A leucine closes the target's sequence, and in the starting model the binder gathers framework and CDR3 side chains around it. The target is a Toprim domain-containing protein from Aneurinibacillus, possibly a single domain of it, and the binder is a nanobody. All structures and binding effects here are computed, and only experiments could confirm them.

Target sequence: MIVNKVIIVEGKTDKKRLEKIIAEPVEIICTHGTLSSKKLEDIYHQAGDADIYIFVDEDSSGRKLRSQLRNEFPNAYHLYTRRSYTEIARTPYEYLAKILWDAHIEINKTVIL

Starting nanobody: QVQLQESGGGLVQAGGSLRLSCAASGRFSSNYIVAWFRQTPGKEREFVAAIIFRDGGTLYADSVKGRLTISRGNAKNTVSLQMNVLKPDDTAVYYCAASEISYELTPGYWGQGTQVTVSS

The two are predicted to dock like this:
């Protein structure tokens, strides 16, 4: 499968929720904690020339991770949960779908029904 | 638990305008997303537009962007679809649908539909 988009998330729950919404080829990479040099190298290799989207939670650990990823991928796009939900895991599917749609990522319309 | 009723359909000449309305009743609240779908005989239902009722955030199918506008209606618990520069290809039954915004996938509610016919 050829992908032009990569989304970086924190964990497998985040990945699974986004996979239910996305309707185009996207590689979703989980960081699972601290960004080591090996993890960053793996992300570079997996992403290639794809557009990179950083989509992490809006809590203190997520903001720290986003700052690190911004330094490593300065041209990446940034996706944010709504303030009232904070975490991807606690964001309703319809709001996740709108966030992805607004970022020009194709979504499964059955999620909004 | 939620009932939806469409109105505003009818016959219109190409290039004309119509405004469809969807009235929600029952256990409807601002925590719903409301969408319009349309269907021509022999084809699958096609997504047209959706609005998140609480904050007015919208989604549009590419085929209708710029011509059709979804908005919250003036009356309580209503949604409007303003349809401009209508084409014969817009002829379809238009359905209002709604589902509760949730972190789980939930089934939606559907209206009975309203016919829009665009003559050349």

Residues are numbered sequentially along each chain, without an antibody numbering scheme. The terminal leucine is the target's L113, which meets the binder's F37, A97, S99 and W110. Beside it, the binder's F47 rests against target K109 and I112. CDR2 lies along a target helix bearing Y95, K98 and W101, while CDR3 covers the start of that helix, around P92, Y93 and E94. Every substitution is made in the binder.

## Variant 1: I33K and L59I

In CDR1, I33 lies against the target's E94 and I112. In CDR2, L59 rests on the target's K98 and W101. Changing them to lysine and isoleucine gives a variant predicted to bind more weakly than the starting design.

The model finds no reliable placement for it, so its contacts are unknown. Lysine could in principle pair with E94, but it may be a poor neighbor for the nonpolar I112. The shifted branch at position 59 could also be responsible.

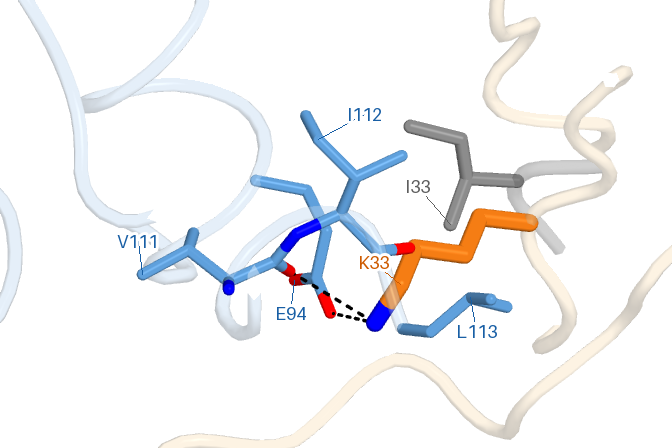
I33K near target E94, I112 and L113, with the old side chain in gray, the new one in orange and target residues in blue. Throughout, dashed lines are the polar contacts of just the one model drawn; the discussion ignores those that don't recur across predictions.

## Variant 2: S102P and L105F

Both substitutions fall in CDR3. The backbone of S102 hydrogen-bonds with the backbone of target Y93 and also with E94, while L105 nestles against target Y93 and V111. The variant is predicted to bind more weakly than the starting design.

Its position on the target is uncertain. Proline has no amide hydrogen to donate and restricts the chain, so it may disrupt the backbone pairing. Phenylalanine may also be too large for the space that leucine fills.

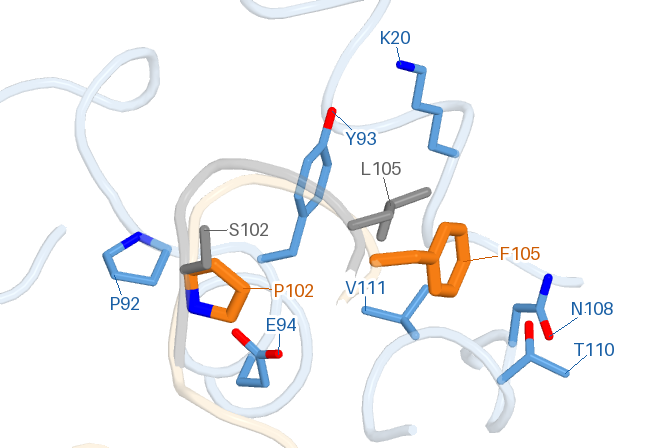
S102P and L105F, superimposed on the earlier design's pose, near target Y93, E94 and V111.

## Variant 3: I52Y and Y103W

I52 in CDR2 touches the target's Y95 and K98, and Y103 in CDR3 uses its backbone to hydrogen-bond with target R17. With tyrosine and tryptophan in these places, the nanobody is expected to bind more weakly.

No dependable pose emerges. Both side chains grow, and either tryptophan's double ring or the hydroxyl-tipped ring at position 52 might be hard to accommodate. The pair gives no way to tell which.

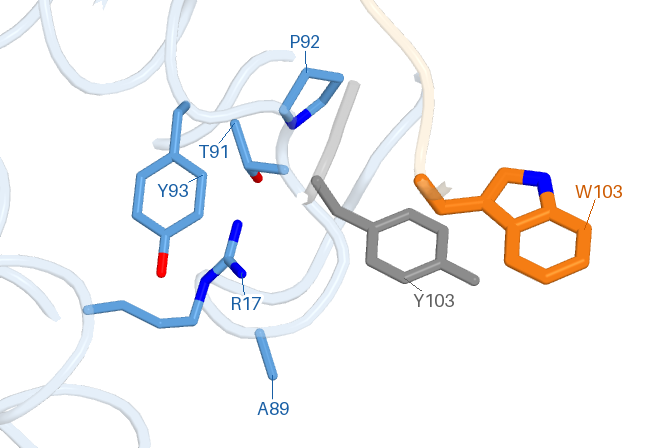
Y103W, laid onto the earlier design's pose, near target R17, T91 and P92.

## Variant 4: I33P and L59Q

This variant replaces the binder's I33, the neighbor of target E94 and I112, and L59, which covers target K98 and W101. Again the prediction is that it binds more weakly than the starting design.

The model cannot dock it convincingly. Proline may distort the end of CDR1, and glutamine brings a polar amide to a surface formed by a tryptophan ring and a lysine's hydrocarbon stem. Either could undo the original fit.

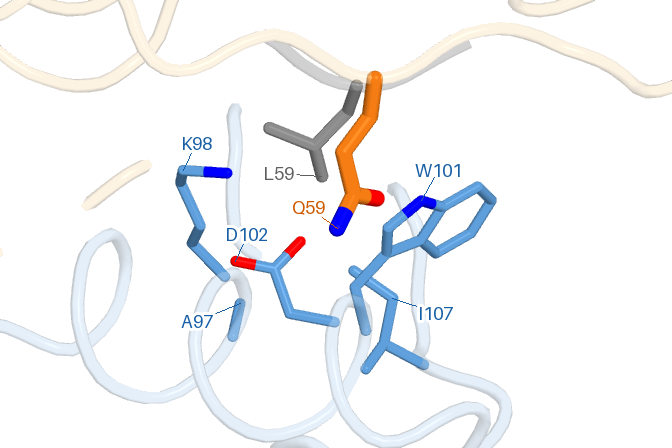
L59Q, overlaid on the earlier design's pose, beside target K98 and W101.

## Variant 5: D55E

D55 in CDR2 forms a salt bridge with the target's R82, and glutamate keeps the charge while adding a methylene. The variant is predicted to bind about as tightly as the starting design, which remains the best design so far.

E55 preserves the salt bridge, and it also hydrogen-bonds with and leans on target Y95. These additions bring no clear benefit, perhaps because a more flexible side chain costs more to hold in place.

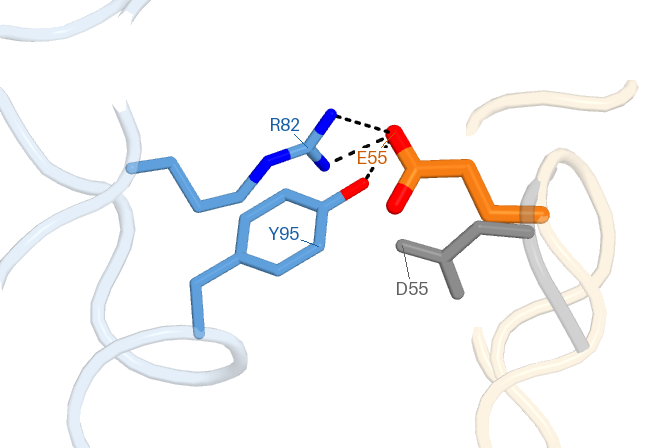
D55E with target R82 and Y95.

## Variant 6: I33T and A97W

Threonine replaces I33 next to the target's E94 and I112. Tryptophan replaces A97, whose methyl group meets target L113 at the base of CDR3. Together they yield a nanobody predicted to bind more weakly.

The modelled arrangement is too uncertain to read. Tryptophan plausibly takes up room that L113 needs, while threonine offers I112 less nonpolar surface than isoleucine does.

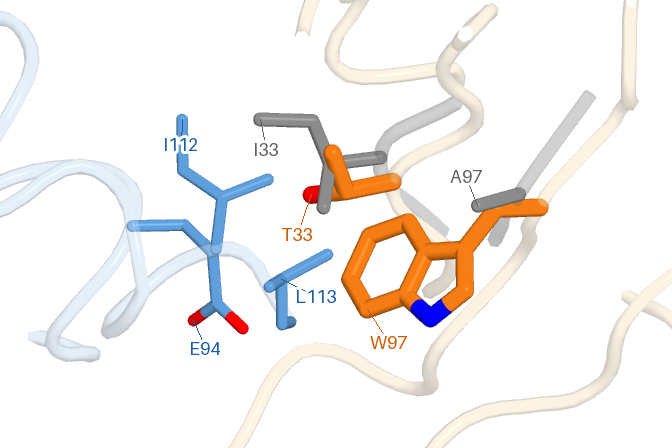
I33T and A97W near target E94, I112 and L113.

## Variant 7: L59H and L105I

Two binder leucines change here: L59, on target K98 and W101, and L105, on target Y93 and V111. This variant, too, is computed to bind more weakly than the starting design.

It settles into no trustworthy pose. Histidine is flatter and more polar than leucine, and isoleucine branches closer to the backbone. Shape may matter as much as hydrophobicity at these positions, although neither substitution is tested alone.

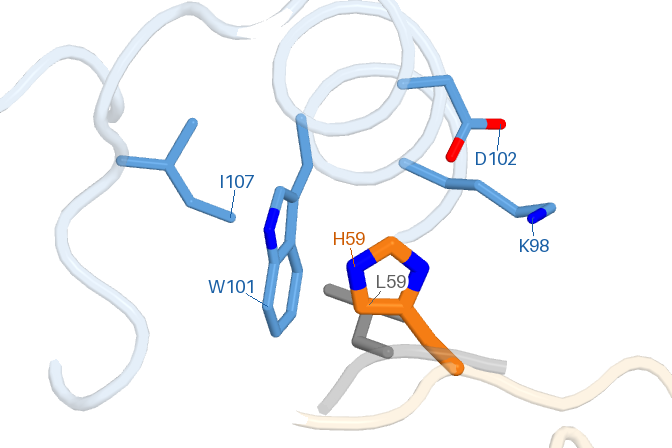
L59H beside target K98 and W101.

## Variant 8: S102Y and L105E

S102 holds its backbone against the target's Y93 and E94, and L105 supplies nonpolar contact with target Y93 and V111. With tyrosine and glutamate instead, the nanobody is predicted to bind more weakly.

Once more the contacts cannot be established. A large ring may not fit where the two backbones approach closely, and a carboxylate would be costly to bury against V111. The starting design is still the best design so far.

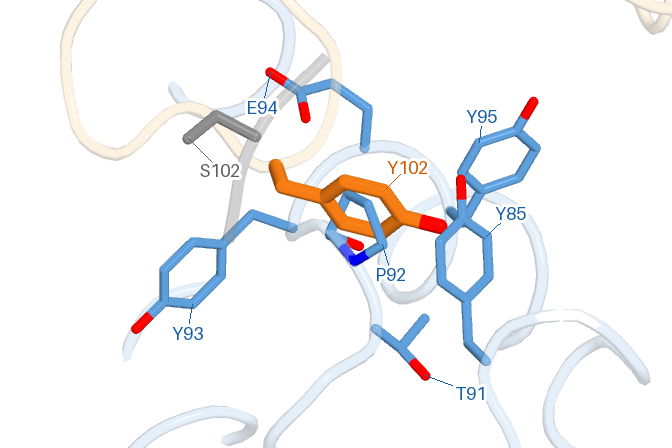
S102Y, placed on the earlier design's pose, near target P92, Y93 and E94.

## Variant 9: T58D and S99K

T58 in CDR2 makes a hydrogen bond from its backbone to the target's K98. S99 in CDR3 hydrogen-bonds to the backbone of target I112 and touches L113. The variant is predicted to bind far more tightly, and both substitutions are carried forward.

D58 keeps the backbone bond. K99 forms a salt bridge with target E94, hydrogen-bonds to the backbone of V111 and still lies against L113. Elsewhere, the binder's A35 comes into contact with L113 as W110 leaves it, and Y103 settles on target T91 and P92. Lysine's length and charge seem to let it link the target's helix and tail, though D58 may contribute as well.

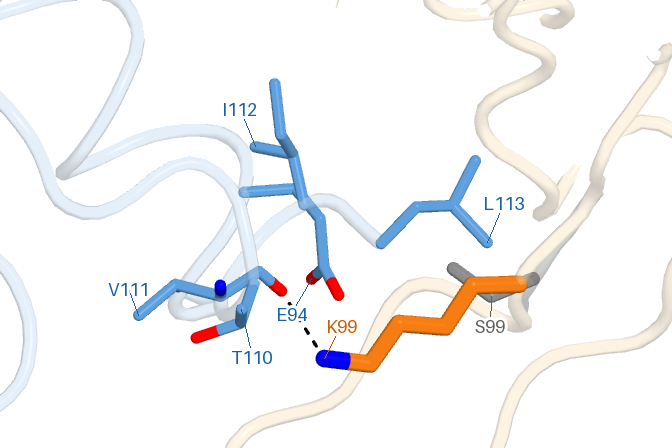
S99K among target E94, V111, I112 and L113.

## Variant 10: K99S and I101V

K99, which engages the target's E94, V111 and L113, reverts to serine. I101, lying over target P92, E94 and Y95, shortens to valine. Compared with the best design so far, this variant is expected to bind more weakly.

S99 regains its bond to the backbone of target I112, but the salt bridge disappears. V101 touches the same residues as isoleucine did. The binder's D55 now rests on Y95, and W110 returns to L113. Loss of the charge pair is the likelier cause, since valine preserves its contacts.

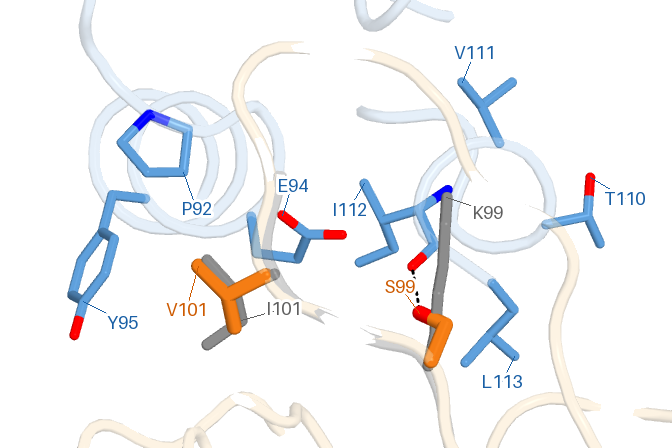
K99S and I101V with target P92, E94, Y95, I112 and L113.

## Variant 11: I52F and I101V

In the best design so far, the binder's I52 touches only target Y95, while I101 spans P92, E94 and Y95. With phenylalanine at 52 and valine at 101, the nanobody is predicted to bind more tightly, and the pair is retained.

F52 spreads across target E94, Y95 and K98. V101 keeps P92 and Y95 but gives up E94, and the binder's A35 loses touch with L113. The broad ring probably covers the helix better, perhaps helped by a smaller neighbor at 101. Its presence here also suggests that aromatic size alone was not the difficulty in variant 3.

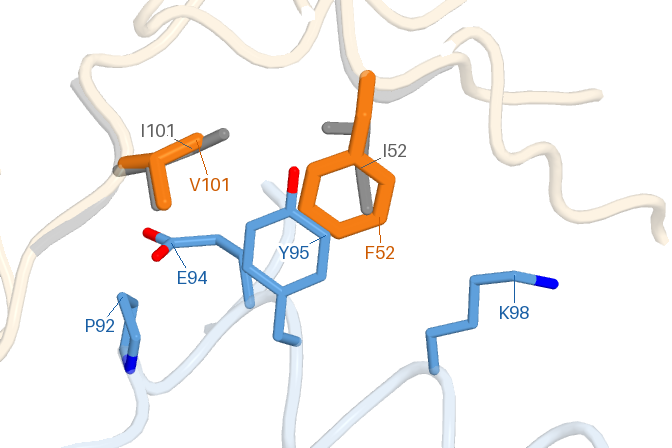
I52F and I101V against target P92, E94, Y95 and K98.

## Variant 12: Y103L

The binder's Y103 now lies along target R90, T91 and P92. It hydrogen-bonds to the backbone of R90, and its own backbone bonds to target R17. Leucine alone at this position gives a variant predicted to bind more tightly, which becomes the best design so far.

L103 keeps the R17 bond and the contact with all of that loop segment, but loses the hydrogen bond to R90. The contacts do not explain the gain. A compact aliphatic group may simply fit the loop more comfortably than a ring does.

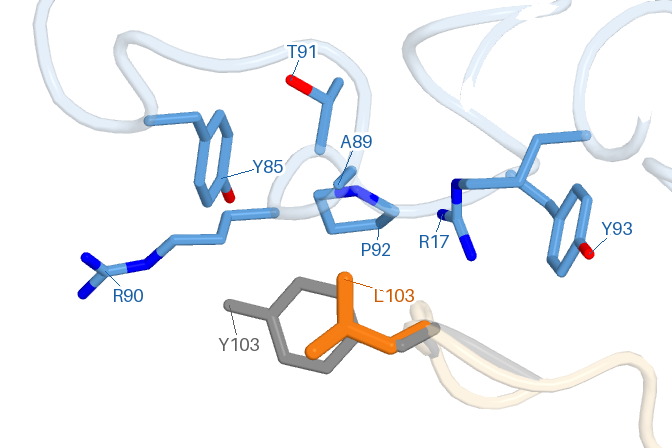
Y103L beside target R17, R90, T91 and P92.

## Variant 13: D55E

The substitution from variant 5 returns in a new background, where D55 both pairs with target R82 and hydrogen-bonds to Y95. This time the variant is predicted to bind more weakly, so aspartate stays.

E55 holds the salt bridge, but the bond to Y95 now comes from its backbone. The binder's A35 gains contact with target L113, and K99 with E94. Extra length helps in neither background, and it may become a liability once aspartate already reaches both partners.

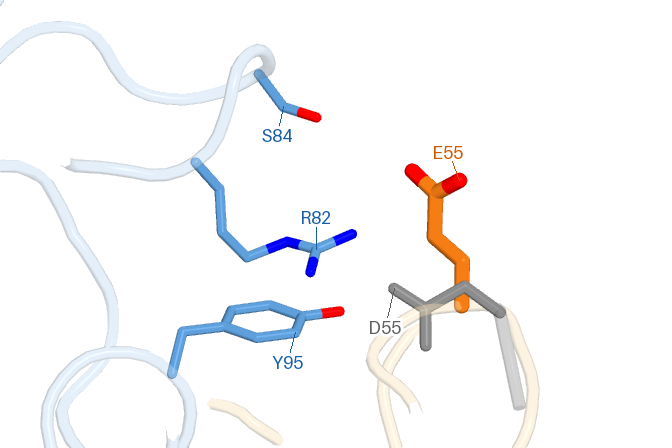
D55E near target R82 and Y95.

## Variant 14: L103Y and L105P

L103, which bonds to target R17 and covers R90, T91 and P92, goes back to tyrosine. L105, resting on target K20, Y93 and V111, becomes proline. The model predicts that this nanobody binds more weakly than the best design so far.

Y103 touches only R90, and P105 has no lasting contact with the target. Hydrogen bonds also vanish between binder D55 and target Y95, K99 and V111, and S102 and Y93. Tyrosine is already known to be the less favored residue at 103, but such widespread loosening suggests that proline also bends CDR3 out of register.

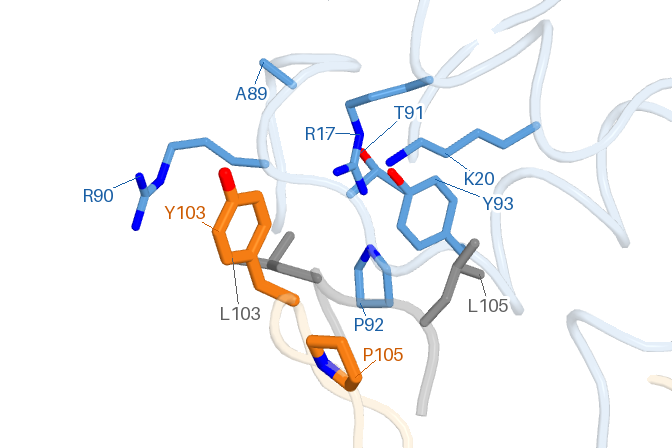
L103Y and L105P near target R17, K20, R90 and Y93.

## Variant 15: G57P and D58T

In CDR2, G57 only grazes the target's K98, and D58 hydrogen-bonds to that lysine through its backbone. Proline and threonine leave predicted binding essentially unchanged, and neither is carried forward.

P57 brushes target R82 and K98, T58 keeps the backbone bond, and the binder's W110 loses contact with L113. A bond made by the main chain can survive a change of side chain, which probably explains the tolerance. This points to K99 as the main source of the gain in variant 9, unless proline is masking a loss here.

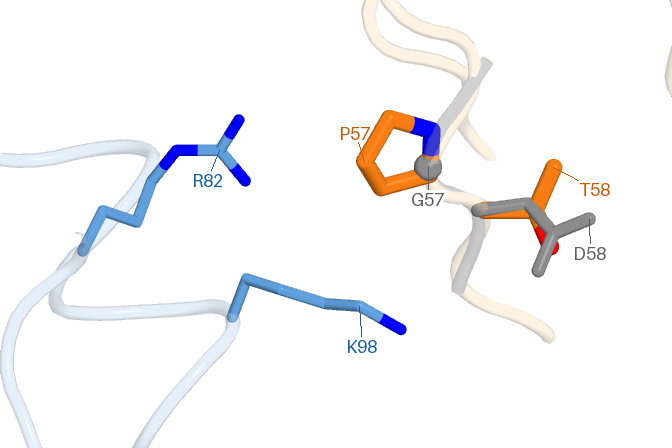
G57P and D58T next to target R82 and K98.

## Variant 16: D58K and K99E

Two binder charges are reversed. D58 has its backbone bond to target K98, and K99 has its salt bridge with target E94, along with contacts to V111 and L113. The variant is expected to bind more weakly than the best design so far.

K58 retains the backbone bond. E99 touches L113 and hydrogen-bonds to its backbone, but it places a negative charge close to E94. The binder's I33 also parts from E94, and W110 from L113. Repulsion in place of a salt bridge is the likely cause, although K58 near the target's K98 could add to it.

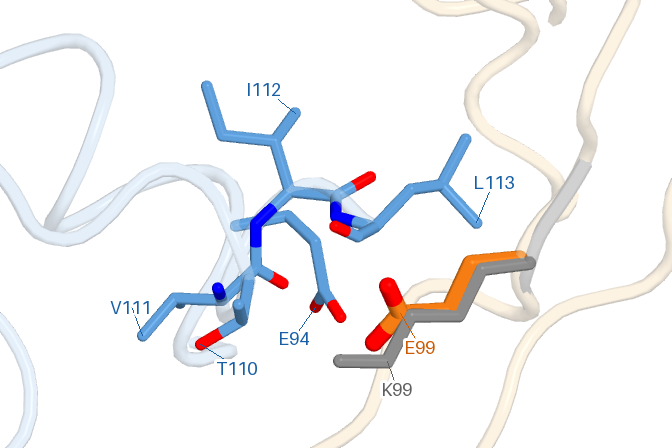
K99E near target E94, V111 and L113.

## The final design

The best design overall is variant 12, which carries I52F, T58D, S99K, I101V and Y103L. It is predicted to bind far more tightly than the starting nanobody, and its interface is modelled with confidence.

Final nanobody: QVQLQESGGGLVQAGGSLRLSCAASGRFSSNYIVAWFRQTPGKEREFVAAIFFRDGGDLYADSVKGRLTISRGNAKNTVSLQMNVLKPDDTAVYYCAAKEVSLELTPGYWGQGTQVTVSS

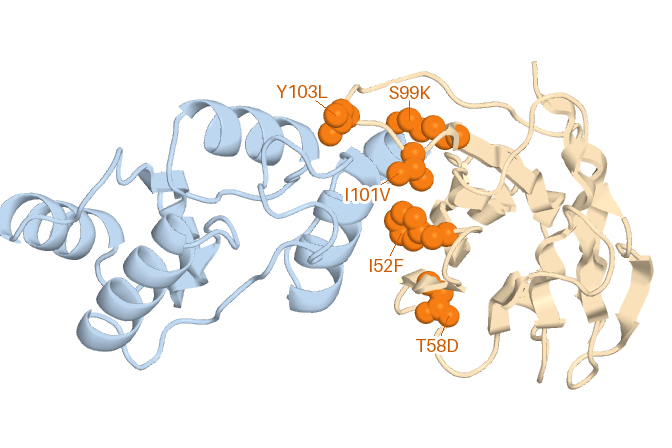
The whole final complex, with the target in pale blue, the binder in pale orange and the side chains that differ from the start as orange spheres.

## What the target asks of a binder

The predictions favor a long, positively charged side chain at binder position 99, able to pair with target E94 and reach the backbone of V111. They also favor a short acid at 55, facing target R82 and Y95. Position 58 works through its backbone and appears to accept either aspartate or threonine.

Around these polar contacts, the favored surface is nonpolar and closely fitted. Binder F52 and V101 together cover the target helix near Y95, and L103 suits the loop from R90 to P92 better than tyrosine does. Binder F37, A97 and W110 surround the target's L113, and F47 meets K109 and I112. The binder's I33, L59, S102 and L105 are best kept: every variant that changes them is predicted to bind more weakly, although always with a second substitution present.

The predictions argue against an acid at 99, a longer acid at 55, bulk at 97 or 102, and proline where CDR3 runs along the target at 102 and 105. Of these cautions, only the one at 55 rests on a substitution tested alone.